# Mutating a minibinder against 7,8-dihydroneopterin aldolase

The target is 7,8-dihydroneopterin aldolase from an Actinomycetes bacterium, and the binder is a 68-residue minibinder.

Target sequence: MDRITIRGLVARTSVGVSTEERARPQTVVIDIVIEADLAPAGRSDDLADTISYSEVTAEVAGLVASSSASLLEHLAERIATELLARHDARNVVVEIGKEPPPVPQDVAGISVRIERPGAPEV

Starting binder: SESPEEKANRIYIEEDKEILERLLARLARLLKEYRESGGKPDAELEYEIRKTMLIIVFIAQQIREYMQ

The predicted pose of the binder on its target:
């Protein structure tokens, strides 16, 4: 399946279970994969035939900046739902993690990754 | 005297400086791996370096905003 990939979108959001986490904007890093048939746009060279990565990036950044959530899972779900509602995607994958990782151990990173299919063709 | 906003900004700057120090240490470790790969890192190592650099820039910009 053809895909559009956006990696390493850094944004600020109010996410977390504690009052302190939500009172101060948190830094999150977001990766997005949108699966769609890209052959029409490849043939036509017409933006109307593709999913605009510029629009996706702006939509996700805006949604995240205005969000307040306890869980990264909820924020990821909202992102996936929004992308599927606005774009003709067959599948979306959303990965989101906090920076710094919210654990005392020395880890490379902690993230939530979800995958959500689009509506059936019929 | 210091306003509540000025006090919060000073605290946030110190927290972001600590985060920056950890990110710089992470970047140093990743660059060591890059050098040890002979300049041919796999795609995941290359992404981790780029991501770490983007986060560093983002935090530095936040510090600048707080210092207004």
């Amino acid at each position: 399946m053809d895909r559009i990939t956006i990696r390493g979108l850094v944004a600020r959001t109010s996410v977390g279970v504690s009052t302190e986490e939500r009172a101060r904007p948190q830094t999150v890093v977001i990766d997005i994969v949108i699966e769609a048939d890209l052959a029409p746009a490849g043939r036509s060279d017409d933006l109307a035939d593709t999913i605009s990565y510029s629009e996706v990036t702006a939509e996700v950044a805006g949604l995240v900046a205005s969000s307040s959530a306890s869980l990264l899972e909820h924020l990821a779900e909202r992102i996936a739902t929004e992308l599927l509602a606005r774009h003709d995607a067959r599948n979306v994958v959303v990965e989101i993690g906090k920076e710094p990782p919210p654990v005392p151990q020395d880890v490379a990173g902690i993230s939530v990754r979800i995958e959500r299919p689009g509506a059936p063709e019929v | 005297s210091e306003s509540p906003e000025e006090k919060a900004n000073r605290i946030y700057i110190e927290e972001d400086k600590e985060i920056l120090e950890r990110l710089l240490a992470r970047l140093a470790r990743l660059l060591k791996e890059y050098r040890e790969s002979g300049g041919k890192p796999d795609a995941e190592l290359e992404y981790e370096i780029r991501k770490t650099m983007l986060i560093i820039v983002f935090i530095a910009q936040q510090i600048r905003e707080y210092m207004q």

Two binder helices make the interface. Helix 1 meets the target's loops, with Y12, E15 and D16 around target R24, I19 against target P100, and R26 paired with target E99. Helix 2 crosses the strands, running from target R7 past V29 and V10 to R12.

Every structure and binding outcome here is a computational prediction, not a measurement. Each step mutates the parent, meaning the best design so far, and is compared with it.

## Step 1: E15D/Y47F/I55Q/F58V

Binder E15 pairs with target R24, while Y47 touches target R7, G8 and D31. I55 rests on target V29 and E99, and F58 covers target V10, A11, R12 and T27.

The variant is inferior by the score and is dropped. It has no reliable pose, so the cause is unclear, though a polar glutamine may suit target V29 poorly.

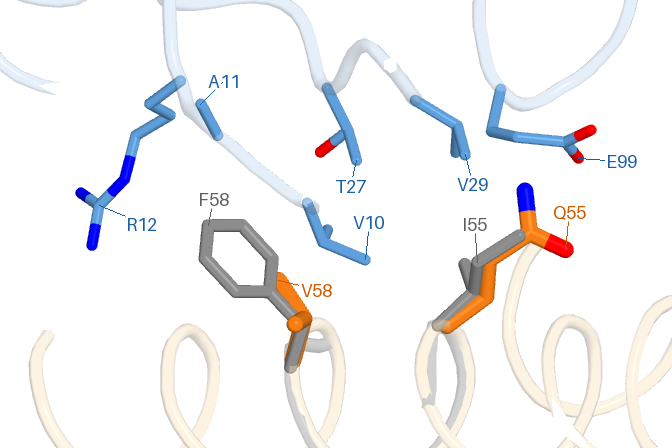
F58V and I55Q overlaid on the parent's pose near target V10, R12, V29 and E99, with old side chains gray, new ones orange and target residues blue. These views use one predicted model apiece and draw its polar contacts as dashes; the discussion ignores those that don't recur across predictions.

## Step 2: Y47F

This removes just the hydroxyl from binder Y47, which lies against target R7 and G8 and hydrogen bonds to D31.

The score hardly moves, and the parent stays. The placement is too uncertain to read contacts from, but the hydroxyl seems to contribute little.

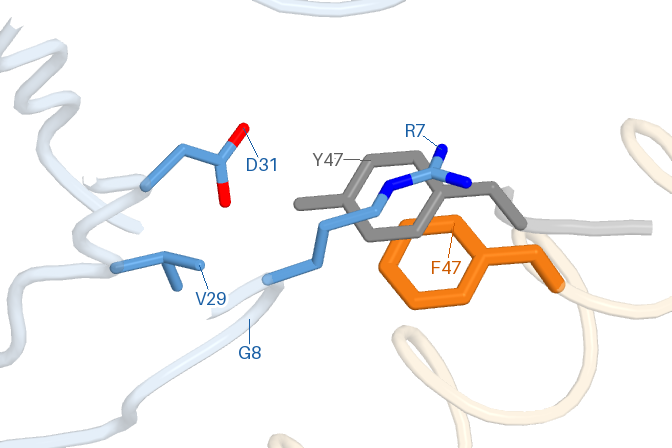
Y47F with target R7, G8, V29 and D31.

## Step 3: I19D

Binder I19, on helix 1, leans on target P100.

The modelled interaction gets stronger, making this the new parent. D19 keeps the proline contact and adds a salt bridge to target R24, which likely explains the gain. Binder Y12 also picks up target A23 and P25, while D16 and E65 lose their bridges to target R24 and R12, respectively.

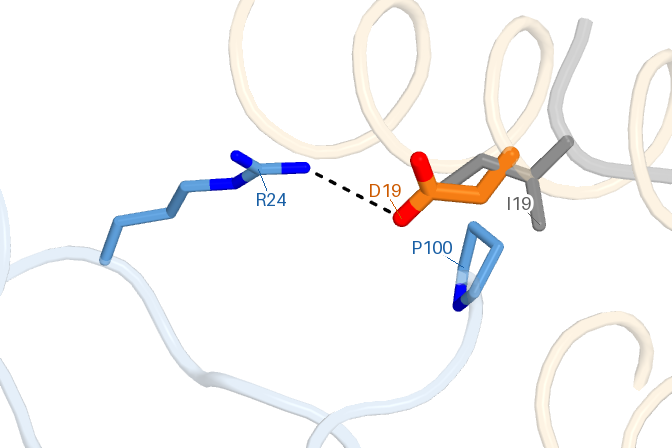
I19D with target R24 and P100.

## Step 4: Y47F

In this parent, binder Y47 rests on target R7 and hydrogen bonds to D31 and the G8 backbone.

The result is level by the score, so the tyrosine stays. F47 retains only the R7 contact, and binder K51 loses a bridge to target E99. The ring probably matters more than the hydrogen bonds.

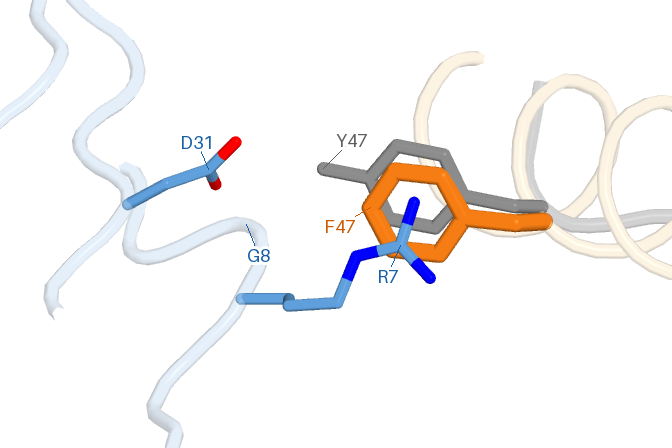
Y47F beside target R7, G8 and D31.

## Step 5: A8Q/Y12N/E15D

Binder A8 has no lasting contact. Y12 hydrogen bonds to the target A23 backbone and lies against R24 and P25, and E15 pairs with target R24.

This combination is superior by the score and is carried forward. Q8 finds no stable partner, N12 only grazes the target, and D15 keeps the salt bridge. The contacts don't explain the gain, and no single mutation can claim it.

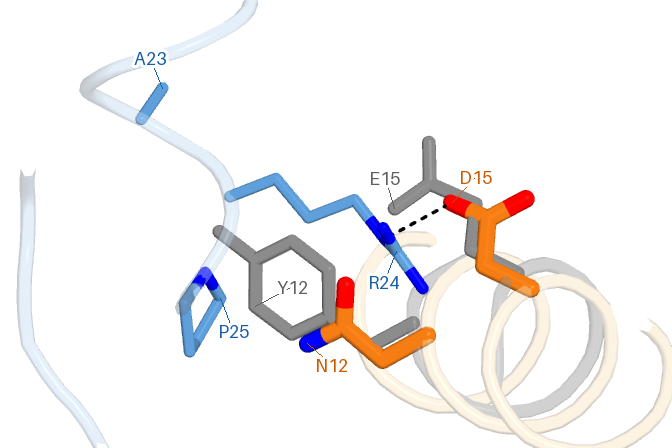
Y12N and E15D near target A23, R24 and P25.

## Step 6: R26K/Q62E

Binder R26 forms a salt bridge with target E99, and Q62 sits against target R12.

The modelled interaction gets much weaker, with no dependable pose, and the variant is discarded. Lysine may be a poor substitute for arginine's reach and forked hydrogen bonding, but Q62E could equally be responsible.

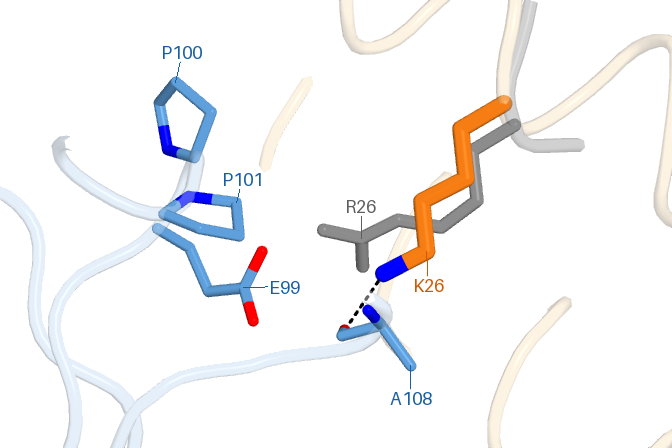
R26K near target E99, P100, P101 and A108.

## Step 7: D16Y

Binder D16 is now paired with target R12.

By the score it is a draw, and D16 remains. Y16 trades the salt bridge for contact with target P25. Binder N12 also settles on that proline, and Q62 hydrogen bonds to target R12, so these gains may offset the lost charge pair.

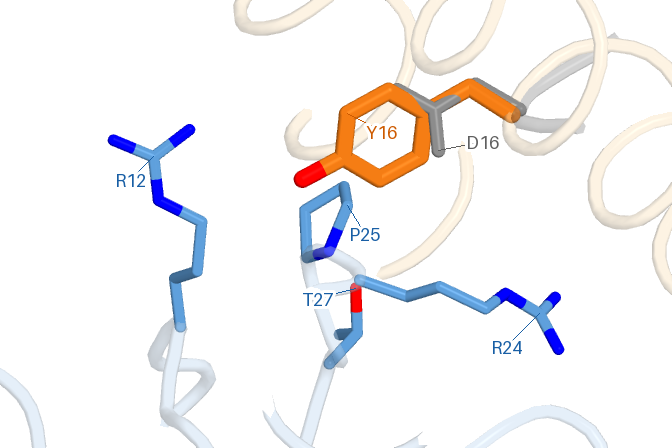
D16Y among target R12, R24, P25 and T27.

## Step 8: D15G

Binder D15 lies against target R24 and forms a salt bridge with it.

Removing the side chain strengthens the modelled interaction, and G15 joins the parent. Its backbone hydrogen bonds to target R24, while binder Q8 reaches the target A23 backbone. With D16 and D19 nearby, another acid may be redundant, and glycine may let the helix sit closer.

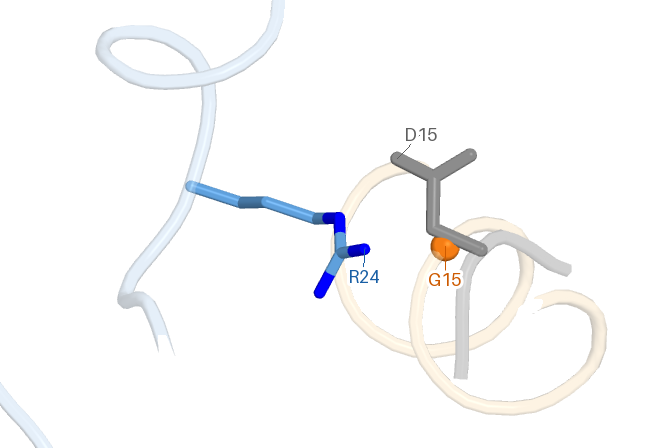
D15G beside target R24.

## Step 9: D16P/Y47F

Binder D16 bridges target R12 and R24, and Y47 contacts target R7 and D31.

The pair is inferior by the score and is not kept. P16 only brushes target R24, F47 stays on target R7, and binder Q8 and K51 lose polar contacts, although others appear along helix 1. Since Y47F alone was neutral, proline is the likelier culprit: it removes the charge and tends to distort helices.

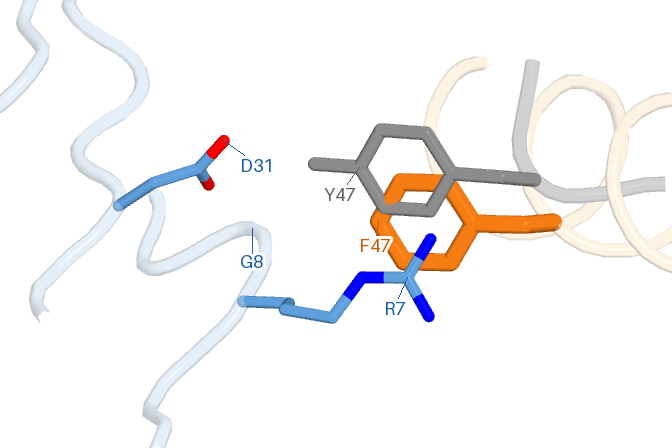
Y47F with target R7, G8 and D31.

## Step 10: Q8Y/G15S/Y47H/Q62A

Binder Q8 hydrogen bonds to the target A23 backbone, and G15 to target R24. Y47 touches target R7 and D31, and Q62 touches target R12.

A much weaker modelled interaction leaves the parent in place. S15 and H47 hydrogen bond to target R24 and R7, respectively, but Y8 and A62 make little contact. Binder D16 also loses target R24, and K51 loses V29. These losses may outweigh the new bonds, though the blame can't be assigned to one mutation.

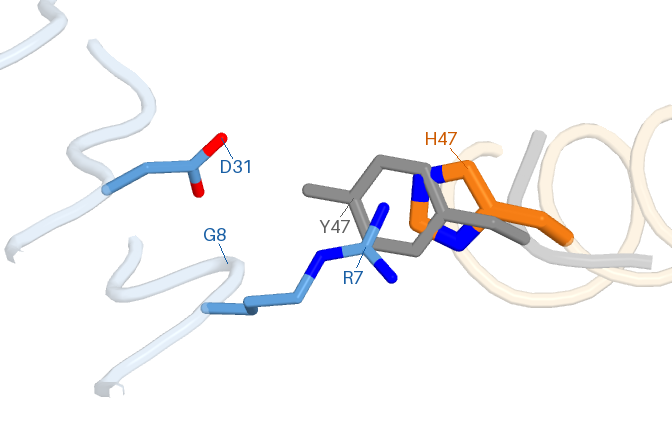
Y47H near target R7, G8 and D31.

## Step 11: D16T/I59N

Binder D16 pairs with target R12 and R24, while I59 only skims target R12 and T27.

This variant is far inferior by the score and is dropped. Both new residues make only slight contact, and binder L23, Y47 and K51 lose target P100, D31 and V29, respectively. Tyrosine was tolerated at 16, so lost charge is probably not the whole story. Threonine and asparagine are both poor helix formers, which may matter.

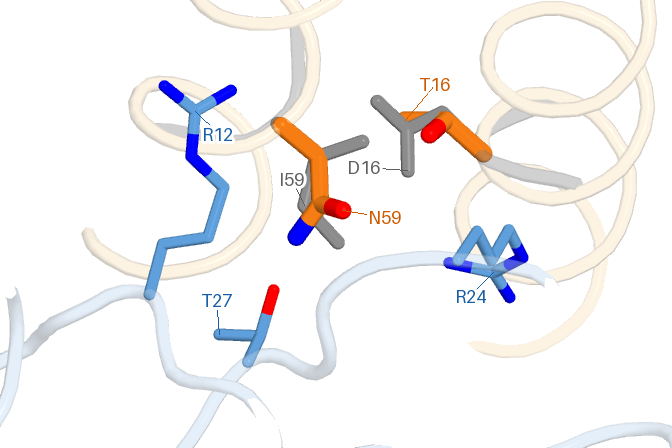
D16T and I59N with target R12, R24 and T27.

## Step 12: R22V/Y47F

Binder R22 rests on target P100 and hydrogen bonds to the P101 backbone. Y47 still contacts target R7 and D31.

The modelled interaction gets stronger, and both mutations are kept. V22 holds on to target P100 and F47 to R7, while binder K51 loses target V29 and E99. Y47F was neutral in earlier parents, which points tentatively to valine, a compact nonpolar partner for a proline ring.

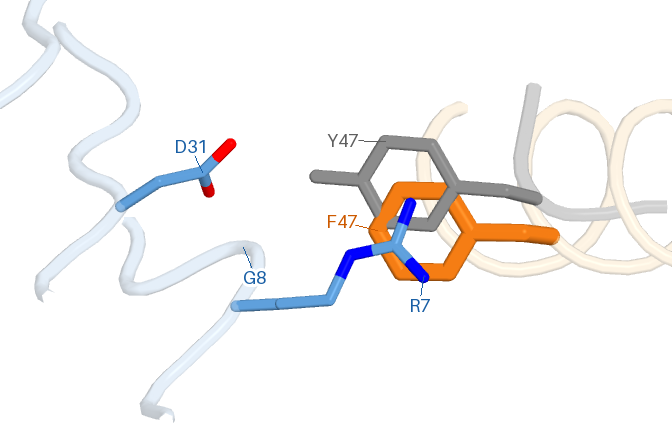
Y47F alongside target R7, G8 and D31.

## Step 13: K7R/F58V/A60R/Q62A

Binder K7 and A60 have no persistent contacts. F58 spans target V10, A11, R12 and T27, and Q62 touches target R12.

The set proves superior by the score and becomes the parent. Binder R7 and R60 stay clear of the target, V58 contacts target V10 and R12, and A62 makes little contact. Binder I55 gains target V10 and K51 regains V29, though L23 loses P100. Smaller side chains may seat helix 2 better, but no mutation is isolated, and F58V and Q62A each appeared in a losing combination earlier.

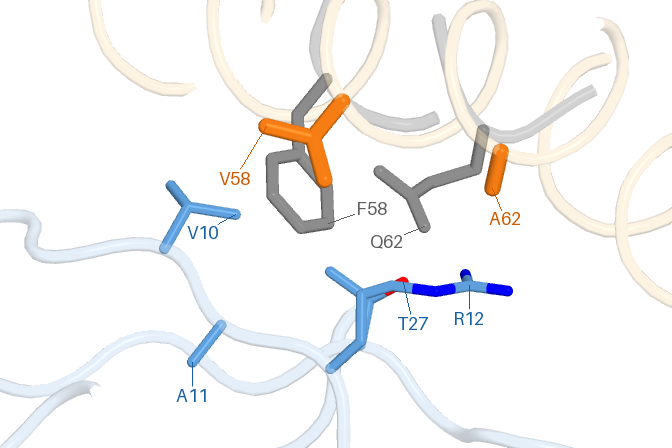
F58V and Q62A over target V10, A11, R12 and T27.

## Step 14: I11N/G15S/F47L

Binder I11 and G15 now touch target R24 only lightly, and F47 lies against target R7.

Here the modelled interaction weakens, so the parent stands. S15 contacts target R24, but N11 loses touch and L47 hardly reaches target R7. Binder K51 shifts from target V29 to G8 and D31, and Q8 loses its hydrogen bond. Losing the flat ring against arginine is one plausible cause.

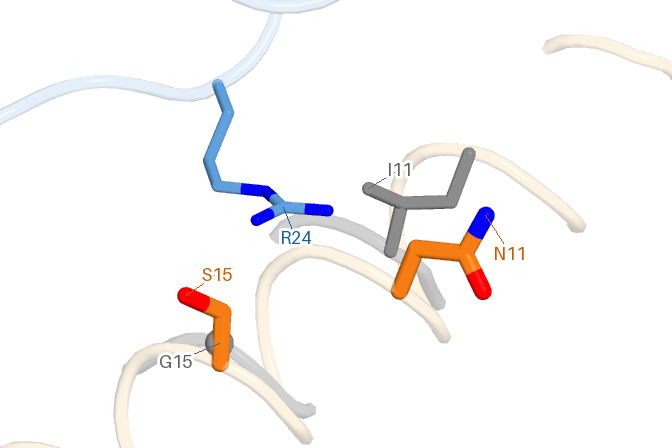
G15S and I11N near target R24.

## Step 15: G15D/D19I/V22R/F47Y

All of these restore earlier residues. Binder G15 grazes target R24, D19 pairs with it, D19 and V22 touch target P100, and F47 rests on target R7.

The result is far inferior by the score and is discarded. D15 bridges target R24 and Y47 recovers its hydrogen bonds, but binder I19 and D16 both lack the R24 bridge. R22 makes little contact with target P100, and L54 loses target V10. An acid at 15 apparently cannot make up for these losses.

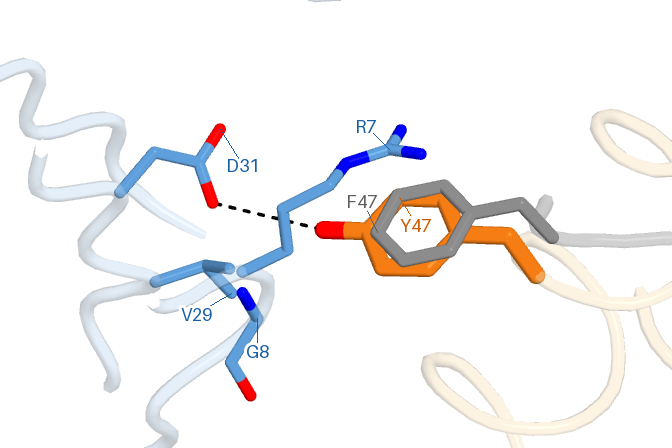
F47Y with target R7, G8, V29 and D31.

## Step 16: D19I

This isolates the reversion of binder D19, which pairs with target R24 and touches P100.

The modelled interaction gets far weaker, so D19 stays. I19 still contacts target P100 but cannot form the salt bridge, and binder V22 loses that proline. Together with step 3, this strongly suggests that the charge at 19 matters.

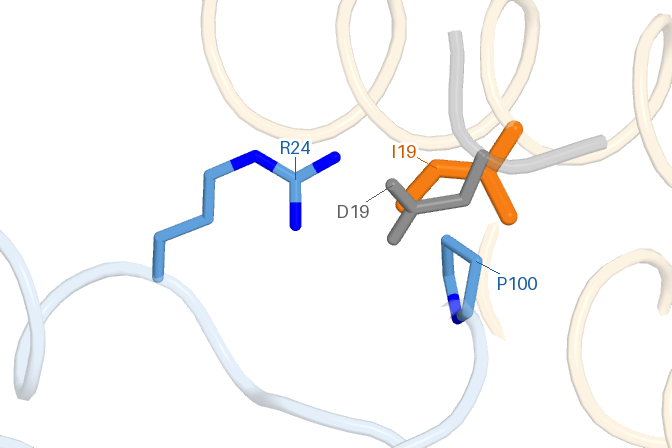
D19I with target R24 and P100.

## Step 17: I55P

Binder I55, in the middle of helix 2, contacts target V10, V29 and E99.

Proline is inferior by the score and is not adopted. P55 keeps target V29 and E99, but both it and binder L54 lose V10. New contacts from binder L23, R26 and K51 don't compensate. Poorer hydrophobic coverage and a strained helix are likely reasons.

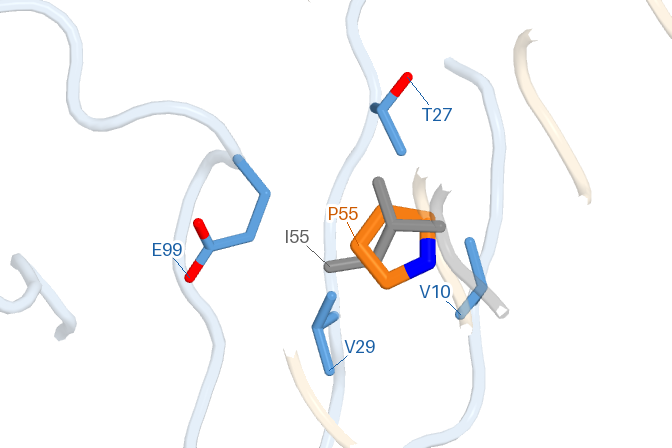
I55P near target V10, T27, V29 and E99.

## Step 18: D16E

Binder D16 forms salt bridges with target R12 and R24.

The modelled interaction is essentially unchanged, and the parent is retained. E16 preserves both bridges and also lies against target R24. Binder N12 and L23 gain contacts while Q8 loses its hydrogen bond. Either acid seems long enough here.

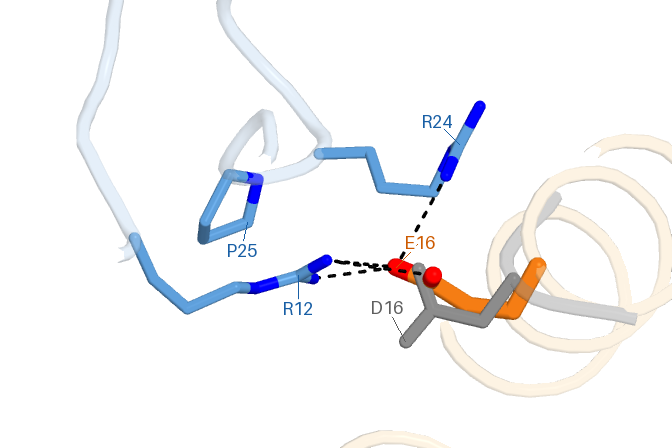
D16E with target R12, R24 and P25.

## The final design and what the target wants

The best design comes from step 13 and carries K7R/A8Q/Y12N/E15G/I19D/R22V/Y47F/F58V/A60R/Q62A. It is far superior to the start by the score, and its interface is predicted with confidence.

Final binder: SESPEERQNRINIEGDKEDLEVLLARLARLLKEYRESGGKPDAELEFEIRKTMLIIVVIRQAIREYMQ

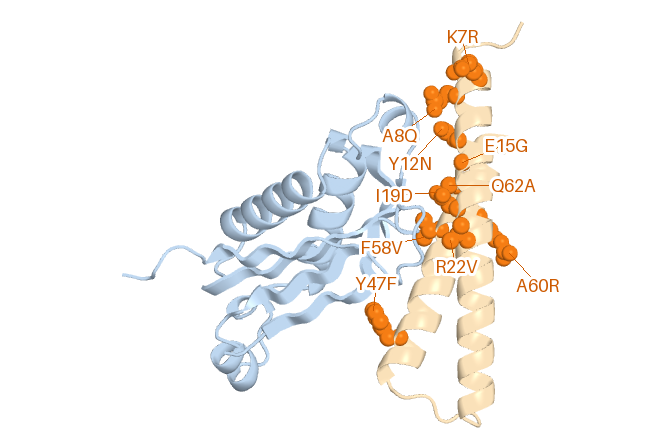
The final complex, with the target pale blue, the binder pale orange and side chains that differ from the start as orange spheres.

On helix 1, the predictions most clearly favor aspartate at 19, pairing with target R24 beside P100. Either acid at 16 can bridge target R12 and R24, though tyrosine was also tolerated, and glycine beats aspartate at 15. The best model also has Q8 on the target A23 backbone, V22 on target P100 and R26 paired with target E99.

On helix 2, they favor an aromatic ring at 47 against target R7, with the hydroxyl optional and E44 supplying a salt bridge. Binder L54, I55 and V58 give nonpolar cover to target V10, and I55 and K51 cover V29.

The predictions argue against isoleucine at 19 and proline within either helix. R26K/Q62E and D16T/I59N also fare very poorly, though only as pairs. Extra hydrogen bonds or salt bridges don't guarantee a stronger modelled interaction, so judge each by where it sits and what it displaces.